The target was the SEA domain of mouse transmembrane protease serine 11G.

Target sequence: KTHYYQASFWIPSINYSSDLSKEQSKFRTGLKQKISNEIDVIFQRSSLKHHYVKSQVVNFRPSNDGVKADVLIKFQIPRKNAGTLKRQADNILQEKLQSSQSILKRDASLPYLREMNAAQ

Starting minibinder sequence: MTLKERVEELKKRMEELKEEFKDNEEGQDQLEFALKELAKVGGEGDIFLIVDILMKMVEEDLKEQ

Every structure and binding outcome described here was predicted by computation rather than measured.

## Step 1: I53A

The first swap, I53A, shortened a residue in the binder's third helix that lay against target Q56, V58 and L72. The variant was expected to be a far stronger binder than the start and became the parent, the design on which further swaps were made. A53 touched only target V58, while binder Q30 gained a hydrogen bond to the backbone of target A118. Isoleucine may have been too bulky for the helix to settle against the target's strands.

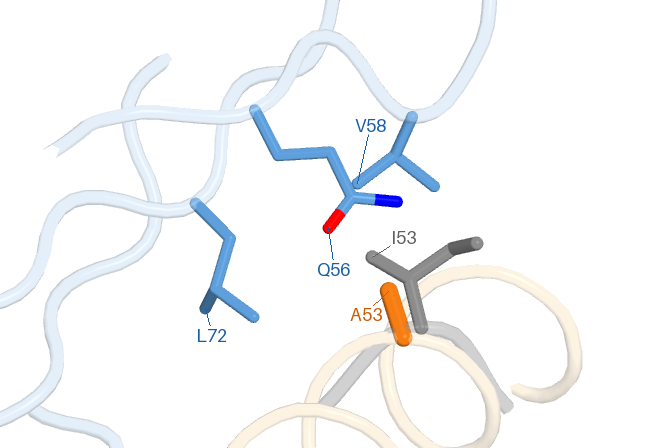
I53A beside target Q56, V58 and L72, with the old side chain gray, the new one orange and target residues blue. Each close-up shows one of several predicted models, with close polar atoms joined by dashes; the discussion ignores those that don't recur across predictions.

## Step 2: I47A+V51I

In the same helix, I47A+V51I replaced I47, which grazed target R114, and V51, which had no steady target contact. A stronger binder was expected, and this became the parent. A47 made no lasting contact, and I51 brushed target M116. Binder I50 gained packing against target V58 and D70, while binder M57 left target K54 and K74. The helix may have shifted, though this step alone could not credit either swap.

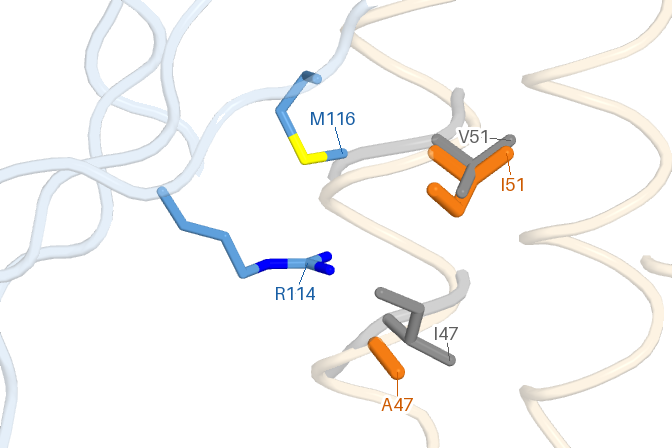
I47A+V51I with target R114 and M116.

## Step 3: Q30L+D61E

Q30L+D61E altered two polar binder residues. Q30, in the second helix, rested on target Y4 and hydrogen-bonded to the backbone of target M116 and A118. D61, in the third, had a hydrogen bond to target Y4 and a salt bridge with target K74.

The result was expected to be a weaker binder, so the parent stayed. L30 lay against target Y4 and N117, but its hydrocarbon side chain could not form hydrogen bonds. The longer E61 kept the salt bridge and bonded to target T2 and Q76 instead of Y4. Either change in hydrogen bonding could have been responsible.

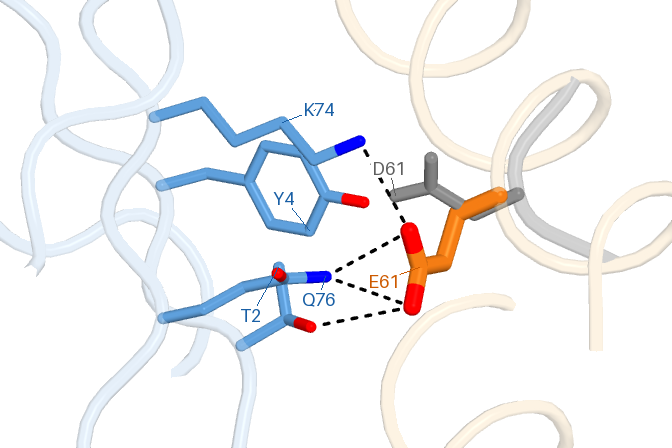
D61E with target T2, Y4, K74 and Q76.

## Step 4: Q30T+D46F

Q30T+D46F replaced the glutamine spanning target Y4 and the M116–A118 loop, along with third-helix D46, which hydrogen-bonded to target N59 and leaned on target R61. Expected to be a weaker binder, the variant was dropped. T30 kept only the Y4 contact, and F46 lay against N59 and R61 without a hydrogen bond. Threonine was probably too short to reach the loop backbone, although the new ring may also have contributed.

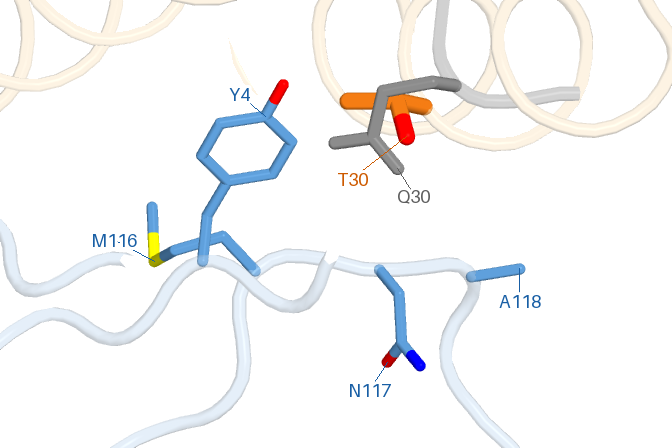
Q30T with target Y4, M116, N117 and A118.

## Step 5: Q30E+F33Y

Q30E+F33Y turned the binder's loop-bonding amide into an acid and added a hydroxyl to nearby F33, which covered target M116, N117 and A118. This design was expected to be a far weaker binder than the parent and was set aside. E30 only skimmed target T2, Y4 and N117, while Y33 bonded to the M116 backbone but lost A118. Charged glutamate cannot donate a hydrogen bond to a backbone carbonyl, a plausible cause, though tyrosine's share was unresolved.

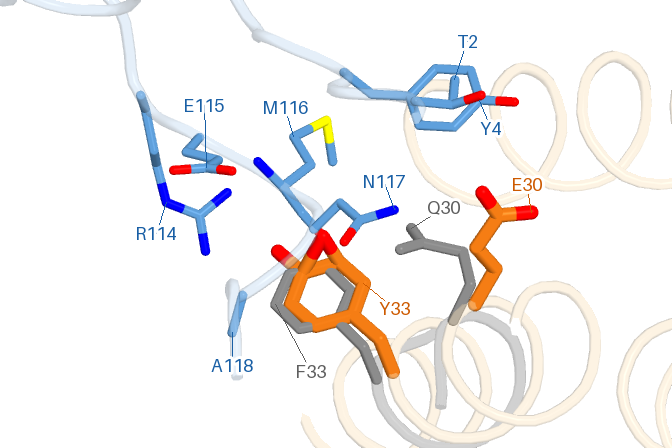
Q30E+F33Y with target T2, Y4 and R114 through A118.

## Step 6: E26D+D29P

Before the second-helix swaps E26D+D29P, E26 formed a salt bridge with target K1 and D29 lightly touched target A118. Expected binding was about the same, and the parent was kept. D26 paired with target R79 instead, and P29 still brushed A118. One salt bridge may have stood in for the other, and proline, often disruptive in helices, appeared tolerated.

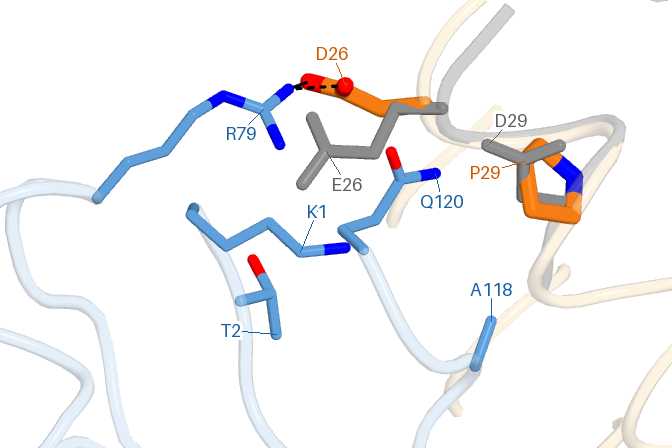
E26D+D29P with target K1, T2, R79, A118 and Q120.

## Step 7: A34N+E44N

A34N+E44N placed asparagines in the binder's second helix and a loop, where neither old residue had steady contact with the target. The pair gave what was expected to be a stronger binder, and both swaps were carried forward. Neither asparagine engaged the target, and binder I50 lost its packing against target V58. The contacts did not explain the gain.

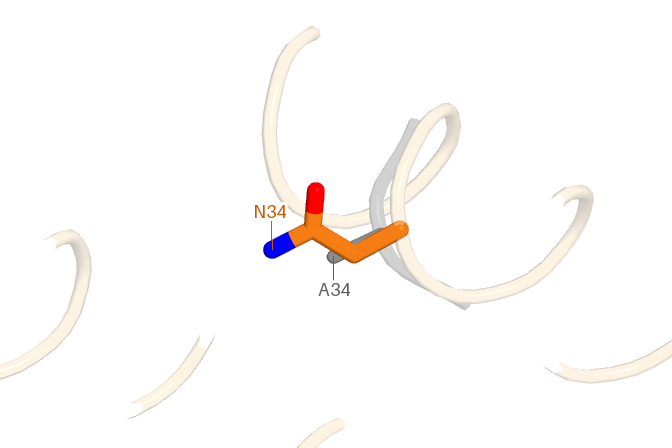
A34N, with no target residue near enough to be drawn.

## Step 8: D29S+A53V

D29S+A53V changed binder D29, at the fringe of target A118 and Q120, and binder A53, which sat on target V58. The variant was expected to bind about as well as the parent and was not adopted. S29 grazed only A118, while V53 reached target Q56, V58 and L72, as isoleucine once had. The site seemed to have room for valine, but the wider contact brought no evident benefit.

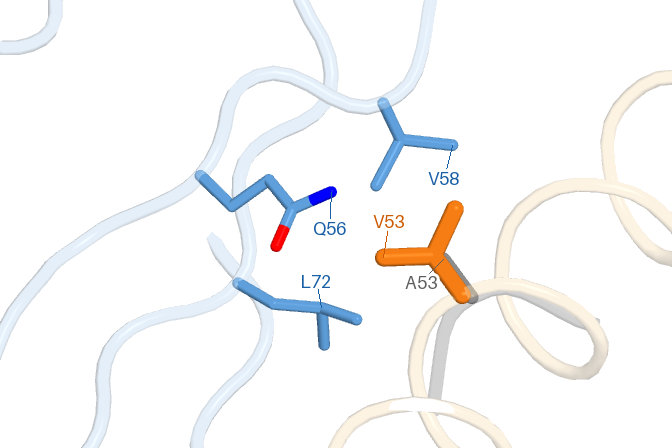
A53V with target Q56, V58 and L72.

## Step 9: Q30W+D46Y

With Q30W+D46Y, aromatic rings replaced binder Q30, then touching target Y4 and bonded to the M116 backbone, and binder D46, the partner of target N59 and R61. The expectation was a weaker binder, and the parent stood. W30 spread over target T2, Y4 and N117 without the backbone bond, and Y46 kept only R61. Every replacement of Q30 had lost that bond, suggesting that it mattered, although none was tested alone.

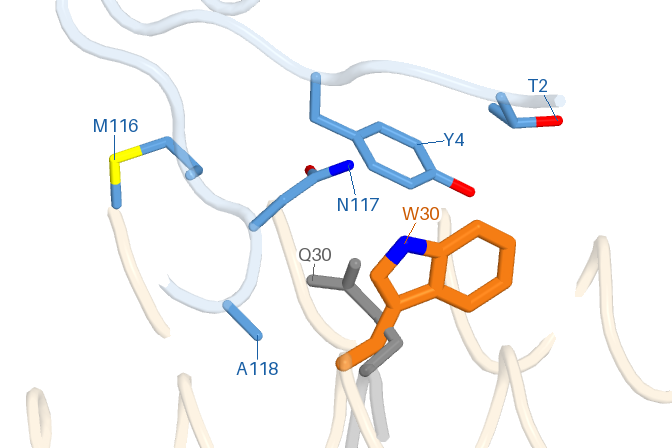
Q30W with target T2, Y4, M116, N117 and A118.

## Step 10: D46P+I51M

D46P+I51M removed the binder aspartate that bonded to target N59 and lay against R61, and lengthened binder residue 51, which brushed target M116. Predicted binding hardly moved, so the parent remained. P46 retained only R61, and M51 touched M116 just as lightly. The bond to N59 therefore looked dispensable, unless methionine had offset its loss.

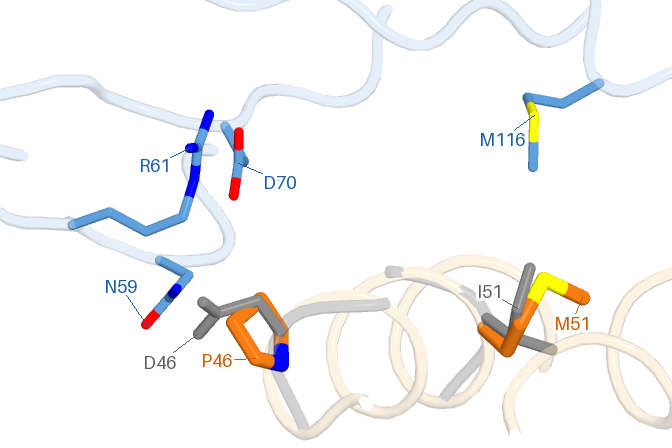
D46P+I51M with target N59, R61, D70 and M116.

## Step 11: I51V

The single swap I51V restored the binder's starting residue where isoleucine had grazed target M116. Neither a stronger nor a weaker binder was expected, and the parent kept I51. V51 had no steady target contact. The touch on M116 apparently mattered little, which pointed to I47A as the likelier source of the gain in step 2.

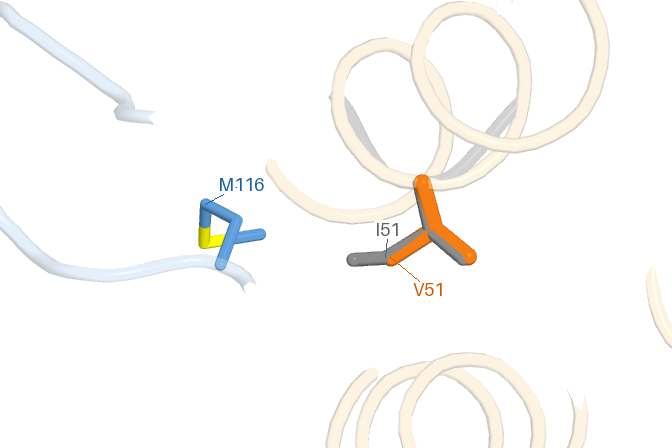
I51V with target M116.

## Step 12: I50K+I51V

I50K+I51V repeated that reversion and put a charge at third-helix I50, which nestled against target Q6 and D70. This variant was expected to be a weaker binder and went no further. K50 met the same partners, V51 had none, and binder E37 gained packing against target M116. Since I51V alone had been neutral, lysine was the probable cause. Partly burying its charge may have cost more than proximity to acidic D70 repaid.

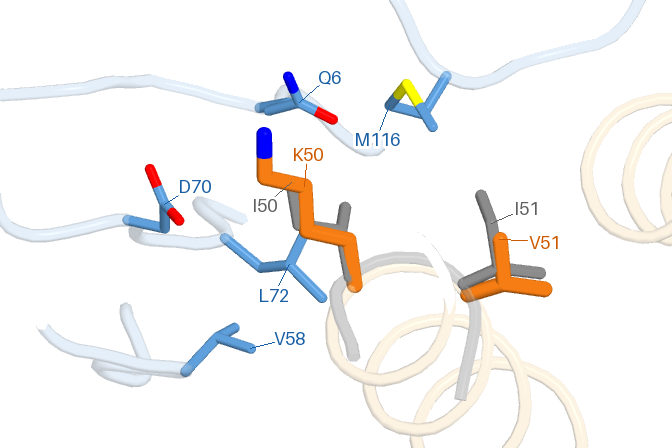
I50K+I51V with target Q6, V58, D70, L72 and M116.

## Step 13: F33L+V58I

F33L+V58I removed the binder's ring over target M116, N117 and A118 and enlarged its own V58, a third-helix residue resting on target Y4. A weaker binder was the expected result, leaving the parent in place. L33 reached only N117, while I58 stayed on Y4. Binder Q30 and N34 gained hydrogen bonds to N117, but Q30 lost the M116 backbone and binder E26 lost the parent's salt bridge with target R79. Leucine may have supported the loop less well than a broad ring, though the swaps were not separated.

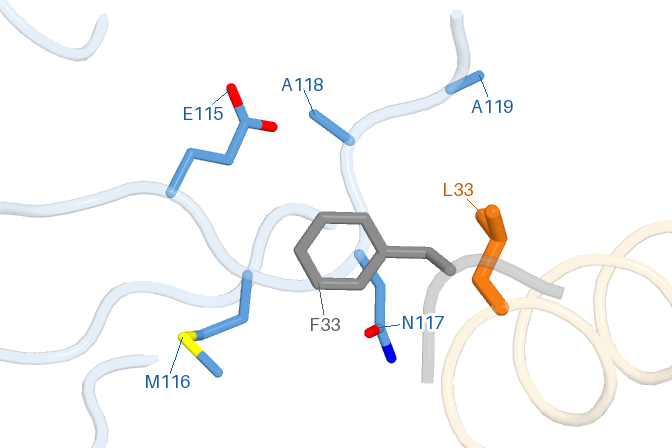
F33L with target E115 through A119.

## Step 14: D29A+V58L

In D29A+V58L, the binder gave up an aspartate that skimmed target A118 and Q120 and the valine against target Y4. The design was expected to be a weaker binder and was not kept. A29 brushed A118, and L58 scarcely met Y4. Binder E26 moved from target R79 to K1 and T2. As position 29 had tolerated other residues, leucine's poorer fit against Y4 was the likelier explanation.

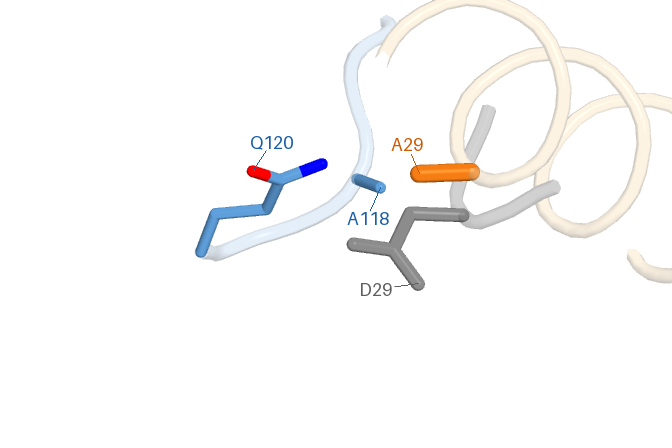
D29A with target A118 and Q120.

## Step 15: E37Q+L54I

E37Q+L54I neutralized second-helix E37, the salt-bridge partner of target R114, and reshaped third-helix L54, which contacted target Y4 and M116. The parent was retained, as the variant was expected to be a weaker binder. Q37 held R114 by a hydrogen bond, and I54 exchanged Y4 for target L72. Binder I50 and M57 gained packing, while binder E26 lost target R79. Either the missing charge or the altered branching could have accounted for the decline.

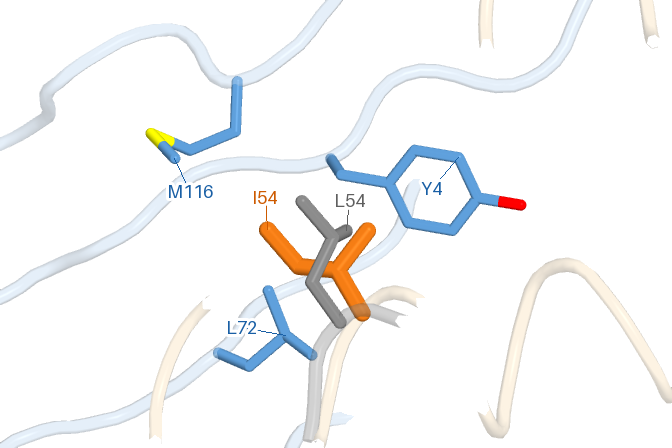
L54I with target Y4, L72 and M116.

## Step 16: L54I+M57F

L54I+M57F again replaced the leucine on target Y4 and M116, now with binder M57, which lay across target Y4, Q56 and L72. Together the swaps were expected to make a weaker binder, and neither was kept. I54 added L72 to the old contacts, and F57 added target K54 and K74. Binder I50 shifted from target D70 to V58, and binder E26 from target R79 to K1 and T2. Broader contact need not mean better fit: the stiffer side chains may have displaced the helix.

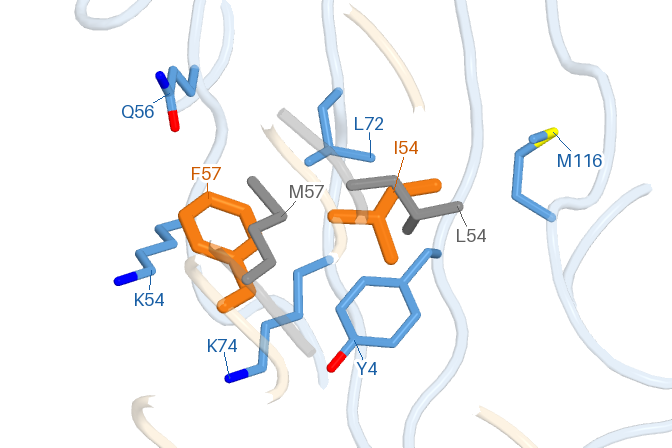
L54I+M57F with target Y4, K54, Q56, L72, K74 and M116.

## Step 17: Q28R

Q28R added a positive charge to the binder's second helix, where glutamine had no lasting target contact. Expected binding stayed level, and the parent was unchanged. R28 also found no target partner, probably because it lay outside the interface.

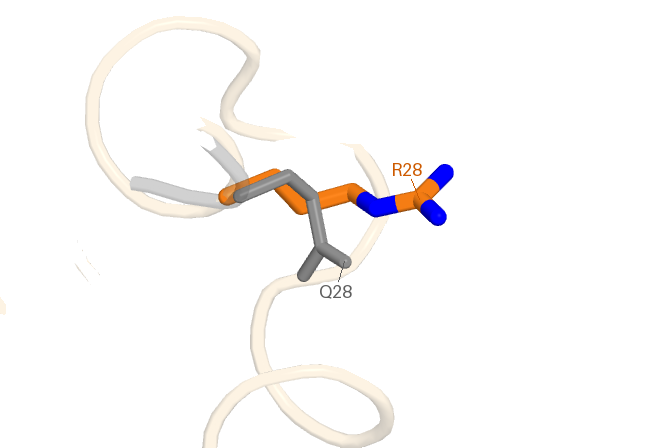
Q28R, with no target residue close enough to show.

## The design and its interface

The best design was the parent from step 7, carrying A34N+E44N+I47A+V51I+I53A. It was expected to be a far stronger binder than the start, and its interface was predicted with confidence.

Final sequence: MTLKERVEELKKRMEELKEEFKDNEEGQDQLEFNLKELAKVGGNGDAFLIIDALMKMVEEDLKEQ

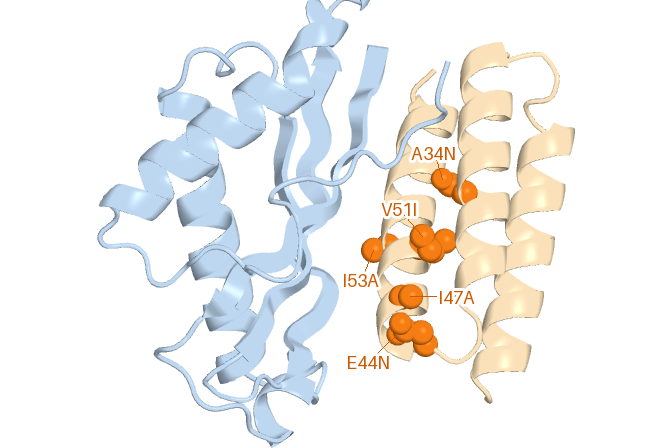
The whole final complex, with the target pale blue, the binder pale orange and side chains that differ from the start as orange spheres.

Against the target's strands, the predictions favored a helix with closely fitted hydrophobic side chains: binder I50 on target Q6 and D70, alanine or valine at binder position 53 over target V58, and binder L54, M57 and V58 around target Y4. Along the target's M116–A118 loop, they favored glutamine at binder position 30, bonded to the backbone, and phenylalanine at 33. Acidic binder residues E26, E37, E60 and D61 paired with target R79, R114, K54 and K74, respectively, although E60 was never varied.

The predictions most directly disfavored isoleucine at binder position 53 and lysine at 50. Variants that replaced binder Q30, F33, E37, L54, M57, V58 or D61, or put an aromatic ring at 46, also fell behind, but those swaps came in pairs, so individual blame remained uncertain. Binder positions 28, 29 and 51 appeared more permissive.